Engineer: The target is a PqqD family peptide modification chaperone from Bacillales: MMPQYIQKNNCEAVELDGEWIILNTEDFTVTKLNEMGGFCWLLLSQGQSICSMMEAIHDKYELDGDNAEQEMEDFMADMMKYGLIQDAV

The starting antibody Fv is: VH: EVQLVESGGGLVKPGGSLRLSCAASGFTLRYYDMSWVRQTPEKRLEWVATIFAETGSTYFPDSVQGRFTISRDNAKNSLYLQMNSLRAEDTAVYYCARDRLFFNYIPFASWGQGTTVTVSS VL: DIVMTQTPLSLSVTPGQPASISCKSSQSLLDSDGNNYLNWYLQKPGQSPQLLIYLASDRFSGVPDRFSGSGSGTDFTLKISRVEAEDVGVYYCLQVAQFPLTFGGGTKVEIK

The two are predicted to dock like this:
């Protein structure tokens, strides 16, 4: 079964001119994403696998291939490390 | 496999011009903020130019402002540095560098192998 | 321009021993968002630089956990808990708080 990830309830986000600013309300850290990172963040309002994220990115930005998948894996790992997303049940 | 391959370096006299190329493979260059960074013979690293993916805006330090131009050709998946009015102090290995995707402030996450520019009489 | 000063200029380390590299900036790198905009890079002999640490303390993908960054404001430290032969090279800090982006002068790490 492919692992799925979802936003945690412990954050507040605002978008300003394509930049996304996400506050982790548990430790008060800030994460800044560009427009493409913000798109990924919005997708994570529902459970997503790496595969479903890659499909969405491909559909919107025509990105695919091993590099794009690695970038997505790294993004998801960092968002887990920052406490902004969690495993979906 | 992600690769950044610089070319176009060589020996040039002061006042001359060179155009450096950076061929990207294994990824689509147009989505990434891209930069040139140079390393002097004394092994100091100096940022030289940045072009932003979204806006196409370009930035340079005062030492090269007005002499260097950064551009990209998305159809060729390539980045360029046009260097005019070259000086001896521009002698360096020039690296092409790309930022990480999605985040706003992780520059120079990947580097090419470098191309050598020598400016000498 | 923000001036970045690294110390020491060079460091000889017995294998398996810790190493510590200092980077000081002429202006604070702490932004109003609470982040410190300082990165660390390693250039191994004969290679191009590679990213190790960003935002002062975050390890880049694939970087071993023996590398750790710390500090805030103007004083930053890169630590290697147990130096290995593959850690030989020149370490550079970079401030990314404002243009022009500026590097430290480098710290050469050798095995003795």
């Amino acid at each position: 079964m492919m692992p799925q990830y979802i936003q945690k309830n412990n954050c507040e986000a605002v978008e300003l001119d394509g930049e996304w600013i996400i506050l982790n309300t548990e430790d008060f850290t800030v994460t800044k994403l560009n427009e493409m990172g913000g798109f990924c963040w919005l997708l994570l309002s529902q459970g997503q696998s790496i595969c479903s994220m890659m499909e969405a990115i491909h559909d919107k930005y025509e990105l695919d291939g091993d590099n794009a998948e690695q970038e997505m894996e790294d993004f998801m790992a960092d968002m887990m490390k920052y406490g902004l997303i969690q495993d979906a049940v | 496999e992600v690769q950044l391959v610089e070319s176009g370096g060589g020996l040039v006299k002061p006042g001359g011009s060179l155009r450096l190329s950076c061929a990207a493979s294994g990824f689509t260059l147009r989505y990434y903020d891209m930069s040139w960074v140079r390393q002097t013979p004394e092994k100091r690293l100096e940022w030289v130019a940045t072009i932003f993916a979204e806006t196409g805006s370009t930035y340079f330090p005062d030492s090269v402002q007005g002499r260097f131009t950064i551009s990209r050709d998305n159809a060729k998946n390539s980045l360029y540095l046009q260097m005019n009015s070259l000086r001896a102090e521009d002698t360096a290995v020039y690296y092409c560098a790309r930022d990480r995707l999605f985040f706003n402030y992780i520059p120079f996450a990947s580097w090419g192998q470098g191309t050598t520019v020598t400016v000498s009489s | 321009d923000i001036v970045m000063t690294q110390t020491p200029l060079s460091l000889s380390v017995t294998p398996g021993q810790p190493a510590s590299i200092s980077c000081k900036s002429s202006q604070s790198l702490l932004d109003s968002d609470g982040n410190n905009y300082l990165n660390w890079y390693l250039q191994k002999p004969g290679q191009s630089p590679q990213l190790l640490i960003y935002l002062a303390s975050d390890r880049f993908s694939g970087v071993p956990d023996r590398f750790s960054g710390s500090g805030s404001g103007t004083d930053f430290t890169l630590k290697i808990s147990r130096v290995e032969a593959e850690d030989v090279g020149v370490y550079y800090c970079l401030q990314v708080a404002q243009f022009p982006l500026t590097f430290g002068g480098g710290t050469k790490v050798e095995i003795k």

Where does it sit?

Analyst: Mainly against helices bearing Met36, Glu71, Phe75 and Asp78, and the strand from Val30 to Leu33. Antibody residues are marked VH or VL and numbered sequentially along each chain; unmarked residues are the target's. Every structure and outcome here is computed, not measured.

Engineer: VH Arg98 and VH Arg100 form salt bridges with Glu71 and Asp78, respectively. How does VH Arg98Lys with VH Arg100Tyr compare with the baseline, our best design so far?

Analyst: It falls far short in the prediction. Lysine keeps the Glu71 bridge but loses a hydrogen bond to Asn67, while tyrosine bonds to Asp74 and forfeits the Asp78 bridge. Losing positive charge beside these acidic residues probably hurts.

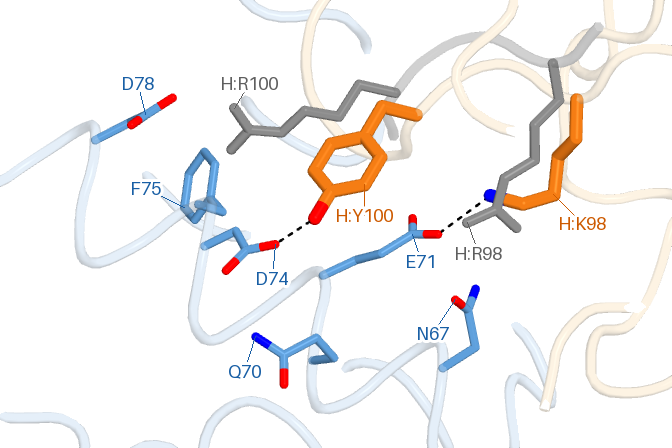
VH Arg98Lys and VH Arg100Tyr near Glu71 and Asp78, with old side chains gray, new ones orange and target residues blue. Only one of the repeated predictions is pictured each time, with dashes for its possible hydrogen bonds; the text counts only contacts that most of the models share.

Engineer: VH Phe103 lies against Thr31, Leu33, Phe75, Asp78, Met79 and Tyr82, and VL Tyr37 grazes Lys32. Would dropping VH Phe103Arg with VL Tyr37Trp mean missing a better binder?

Analyst: No, predicted binding declines sharply. Arginine pairs with Asp78 and tryptophan meets Lys32, but a charge in this largely hydrophobic patch may cost more than it earns.

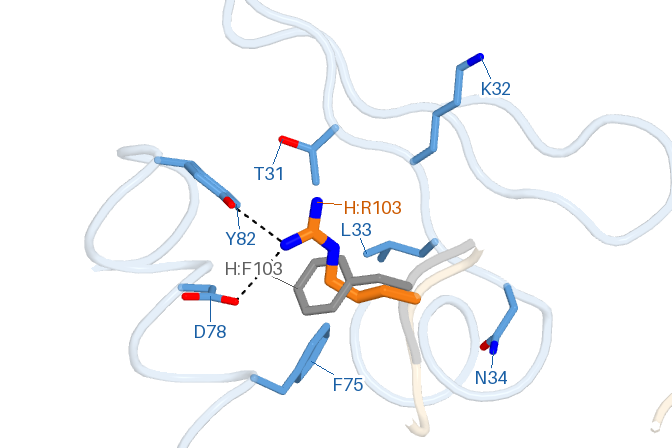
VH Phe103Arg near Leu33, Phe75 and Asp78.

Engineer: Does combining VH Phe103Pro, VL Asp33Glu, VL Tyr54Met and VL Ser61Ile help? The original VL residues bond to Lys32, Asp78 and Asp74, respectively.

Analyst: No, it is predicted to bind far worse. Glutamate preserves the Lys32 bridge, but proline nearly vacates the patch and both VL hydroxyls lose their hydrogen bonds. Either loss could contribute.

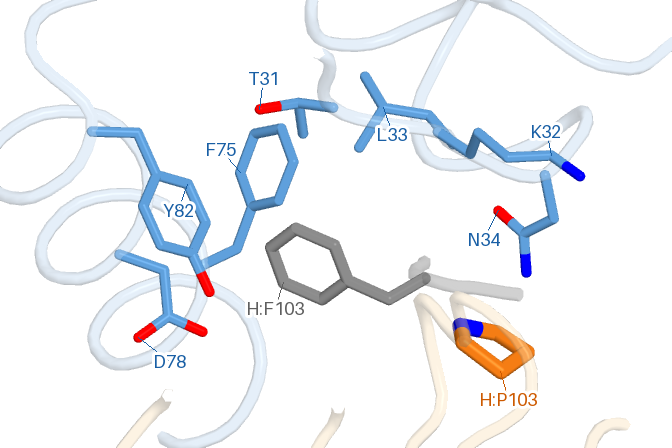
VH Phe103Pro near Leu33 and Phe75.

Engineer: How does VH Phe103Leu alone, in that same patch, compare?

Analyst: It closely matches the baseline in the prediction. Leucine still reaches Leu33, Phe75 and Asp78, suggesting that a smaller hydrophobic group suffices in this setting.

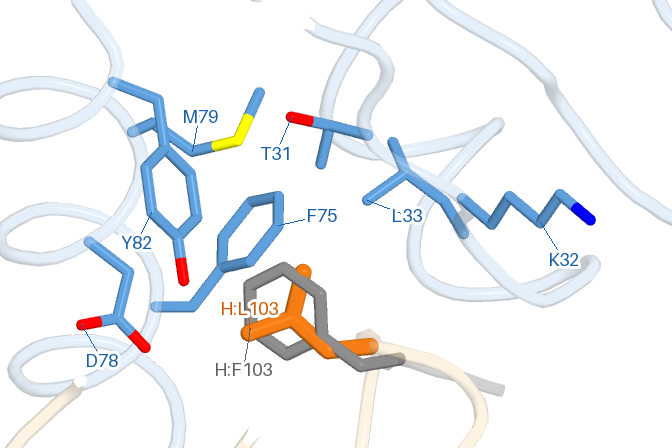
VH Phe103Leu near Leu33, Phe75 and Asp78.

Engineer: VH Phe102 nestles among Met36, Gly37, Cys40, Glu71, Met72 and Phe75, and VH Tyr105 rests on Lys32. Would skipping VH Phe102Met with VH Tyr105Phe forfeit a gain?

Analyst: No, predicted binding is about the same. VH Phe105 leaves Lys32, but flexible, nonpolar methionine seems to fill the pocket adequately and keeps the backbone hydrogen bond to Asn34.

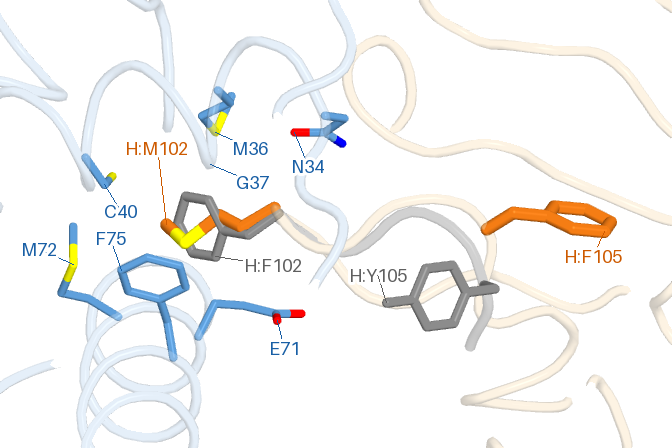
VH Phe102Met and VH Tyr105Phe, with Met36, Cys40 and Phe75.

Engineer: Does VH Tyr32Asn with VH Phe102Gln improve binding? The tyrosine hydrogen-bonds to Asn67 and Glu71, and the phenylalanine fills that pocket.

Analyst: No, predicted binding drops steeply. Asparagine makes no lasting contact, and glutamine packs only against Met36. A polar amide probably suits this greasy pocket poorly.

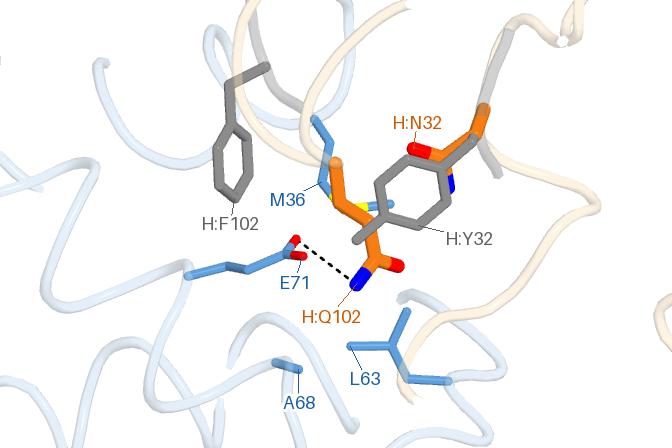
VH Phe102Gln and VH Tyr32Asn near Met36 and Glu71, with the old binder overlaid on the new pose.

Engineer: VH Asp33 has no stable contact with the target. How does VH Asp33Asn compare?

Analyst: It outperforms the baseline in the prediction and replaces it. Asparagine makes no lasting contact either, so direct interactions don't explain the gain. Removing a negative charge facing an acidic target may help.

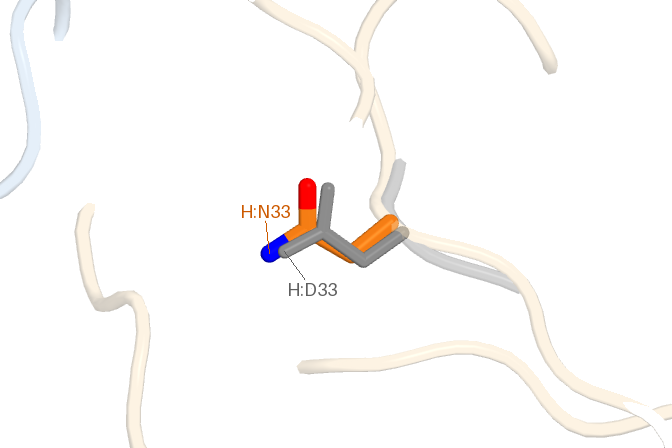
VH Asp33Asn, with no target residue close enough to draw.

Engineer: VH Phe103 now touches Leu33 and Phe75, while VH Tyr105 contacts Glu19 and Lys32. Would dropping VH Phe103Tyr with VH Tyr105Asp lose a better binder?

Analyst: Yes, it is predicted to bind better and becomes the baseline. VH Tyr103 keeps that packing and adds hydrogen bonds to Asp78 and, through its backbone, Asn34. VH Asp105 has no firm contact. The added bonds may help, but neither mutation is isolated.

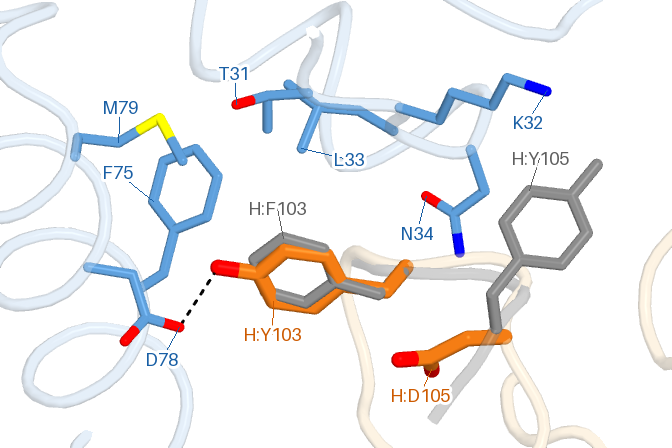
VH Phe103Tyr and VH Tyr105Asp, with Leu33, Phe75 and Asp78.

Engineer: Does VH Tyr31Phe strengthen binding? The tyrosine packs along Met36, Tyr61, Glu62 and Leu63 and bonds to Glu62's backbone.

Analyst: No, predicted binding stays about level. The ring keeps most of its packing without the Glu62 bond, so the hydroxyl looks dispensable.

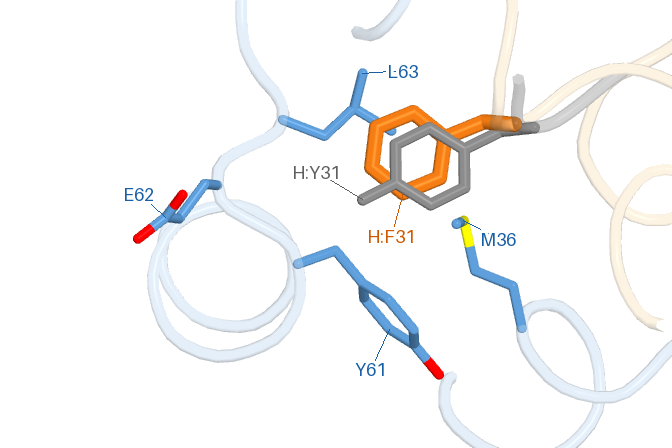
VH Tyr31Phe near Met36, Tyr61 and Leu63.

Engineer: How does the mutant with VH Glu54Tyr, VH Tyr103Phe, VH Pro107Asp and VL Asp33Asn compare? The old residues respectively sit against like-charged Glu35, bond to Asp78, lack stable contact and pair with Lys32.

Analyst: It beats the baseline in the prediction, and all four carry forward. VH Tyr54 packs against Asn34 and Glu35, plausibly relieving repulsion, and VH Phe103 fills its whole patch again. VL Asn33 trades the salt bridge for a backbone bond to Val30, while VH Asp107 stays out of contact. No single mutation can take the credit.

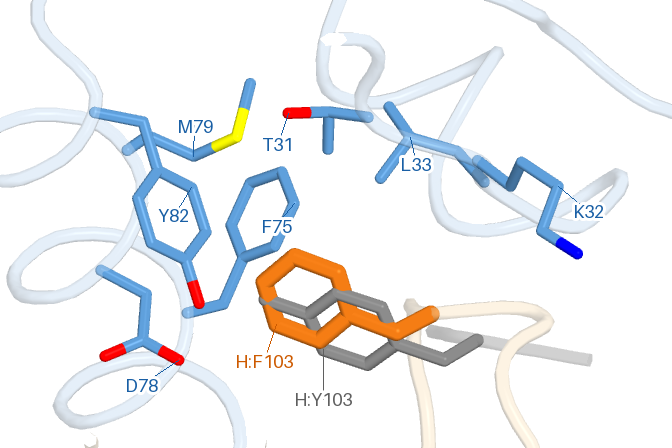
VH Tyr103Phe near Leu33, Phe75, Met79 and Tyr82.

Engineer: VH Gly26 only brushes Gly65, Asp66 and Asn67. Would omitting VH Gly26Lys miss an improvement?

Analyst: No, predicted binding is about unchanged. Lysine stays peripheral and forms no salt bridge, which probably explains it.

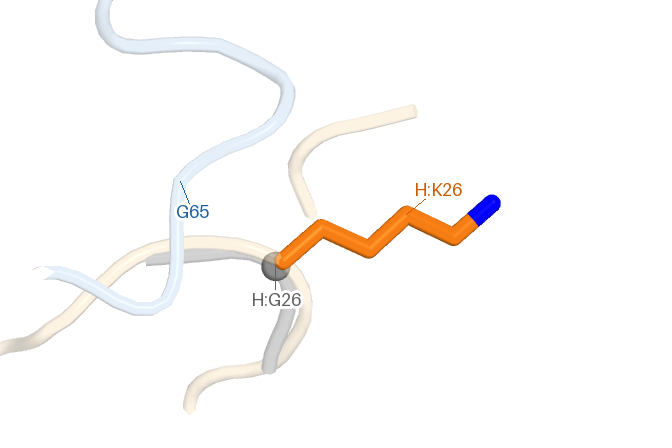
VH Gly26Lys near Gly65.

Engineer: Do VH Phe102Met, VH Asp105Gln, VL Tyr37Trp and VL Ser61His together help? VH Phe102 now also reaches Ile57, VH Asp105 pairs with Lys32, and the VL residues skim Lys32 and Asp74, respectively.

Analyst: No, predicted binding is much worse. Histidine bonds to Asp74, but methionine misses Ile57, tryptophan makes no lasting contact and glutamine loses the salt bridge. Methionine was tolerated earlier, so the other mutations may matter more.

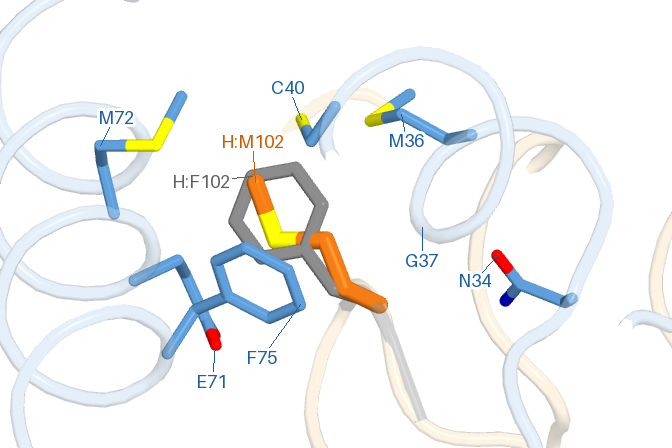
VH Phe102Met near Met36, Cys40 and Phe75.

Engineer: How does VH Phe102Trp in the pocket compare when paired with VL Gly34Lys? The glycine lightly touches Phe28 and Thr29.

Analyst: It falls short in the prediction. Tryptophan misses Ile57, lysine adds little, and backbone bonds from VH Leu101 to Asn34 and VL Asn33 to Val30 disappear. Added bulk may displace the loops.

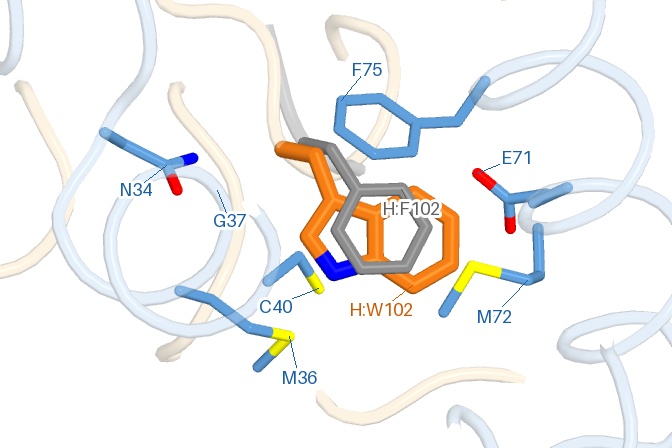
VH Phe102Trp near Met36, Met72 and Phe75.

Engineer: Consider VH Tyr32Asp, VH Phe103Leu, VL Leu55Val and VL Asp58Pro together. VH Tyr32 grazes Glu71, VH Phe103 fills its patch, VL Leu55 skims Tyr82, and VL Asp58 bonds to Lys81 and Tyr82. Would dropping this mutant lose a better binder?

Analyst: No, predicted binding falls heavily. VH Leu103 retains only Phe75, and the others make no lasting contact. Since leucine alone was tolerated, the lost VL bonds or the new acid near Glu71 may contribute.

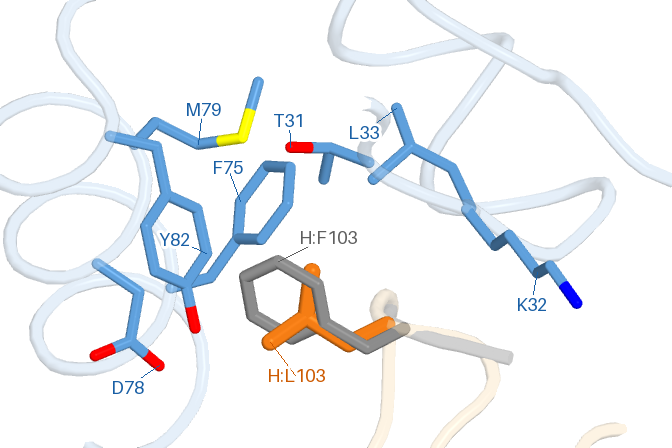
VH Phe103Leu near Phe75 and Tyr82.

Engineer: Does VH Phe102Trp with VL Asn33Tyr help? The old residues fill the pocket and bond to Val30's backbone, respectively.

Analyst: No, it is predicted to bind far worse. Tryptophan keeps the pocket contacts, Ile57 included, and bonds to Glu71's backbone, while tyrosine loses the Val30 bond. That loss may matter, but contacts don't explain so large a decline.

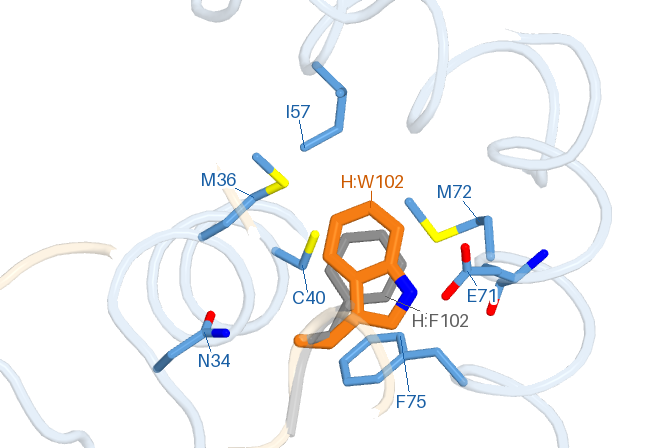
VH Phe102Trp near Ile57, Glu71 and Phe75.

Engineer: How does combining VH Tyr54Phe, VH Phe103Leu, VH Asn104Ile and VL Ser61Gly compare? The old residues respectively lie against Asn34 and Glu35, fill the patch, hydrogen-bond to Glu19 and Lys32, and brush Gln70 and Asp74.

Analyst: It trails the baseline in the prediction. VH Phe54 gains Met36 and Tyr61, but leucine holds only Phe75, isoleucine loses both hydrogen bonds and glycine loses contact. The extra packing apparently cannot compensate.

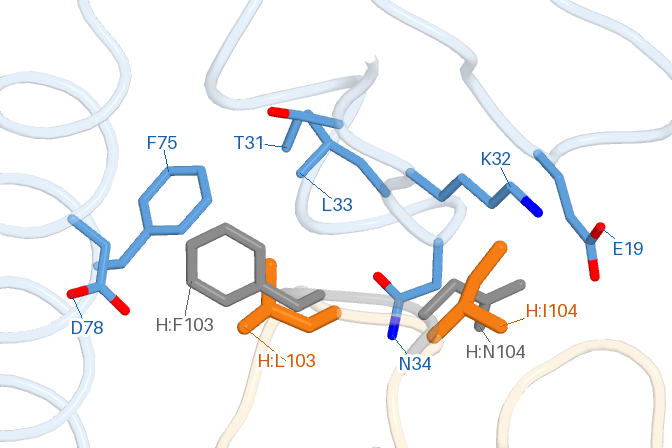
VH Phe103Leu and VH Asn104Ile near Glu19, Lys32 and Phe75.

Engineer: Which design is best overall?

Analyst: The one carrying VH Asp33Asn, VH Glu54Tyr, VH Tyr105Asp, VH Pro107Asp and VL Asp33Asn, predicted to bind far better than the start: VH: EVQLVESGGGLVKPGGSLRLSCAASGFTLRYYNMSWVRQTPEKRLEWVATIFAYTGSTYFPDSVQGRFTISRDNAKNSLYLQMNSLRAEDTAVYYCARDRLFFNDIDFASWGQGTTVTVSS VL: DIVMTQTPLSLSVTPGQPASISCKSSQSLLDSNGNNYLNWYLQKPGQSPQLLIYLASDRFSGVPDRFSGSGSGTDFTLKISRVEAEDVGVYYCLQVAQFPLTFGGGTKVEIK

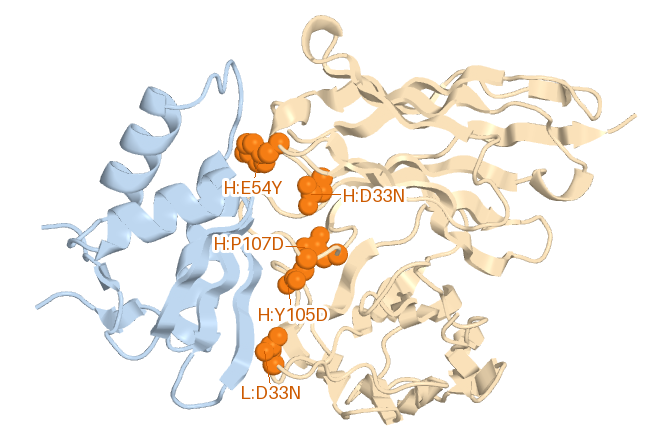
The final complex, target pale blue and binder pale orange, with side chains that differ from the start as orange spheres.

Engineer: What does this target want from a binder?

Analyst: The predictions favor two hydrophobic anchors in CDR-H3: VH Phe102 in the Met36, Cys40 and Phe75 pocket, and VH Phe103 against Leu33 and Phe75. Methionine can serve at the first, and tyrosine or sometimes leucine at the second.

Around them, the best design pairs VH Arg98 with Glu71, VH Arg100 with Asp78, VH Asp105 with Lys32 and VL Asp58 with Lys81. It has aromatic rings at VH 31 and 54, and neutral asparagines at VH 33, VH 104 and VL 33, the last two bonding to the target strand's backbone.

The predictions disfavor glutamine or tryptophan at VH 102, arginine or proline at VH 103, and stripping the surrounding polar bonds, though all that evidence comes from combined mutations.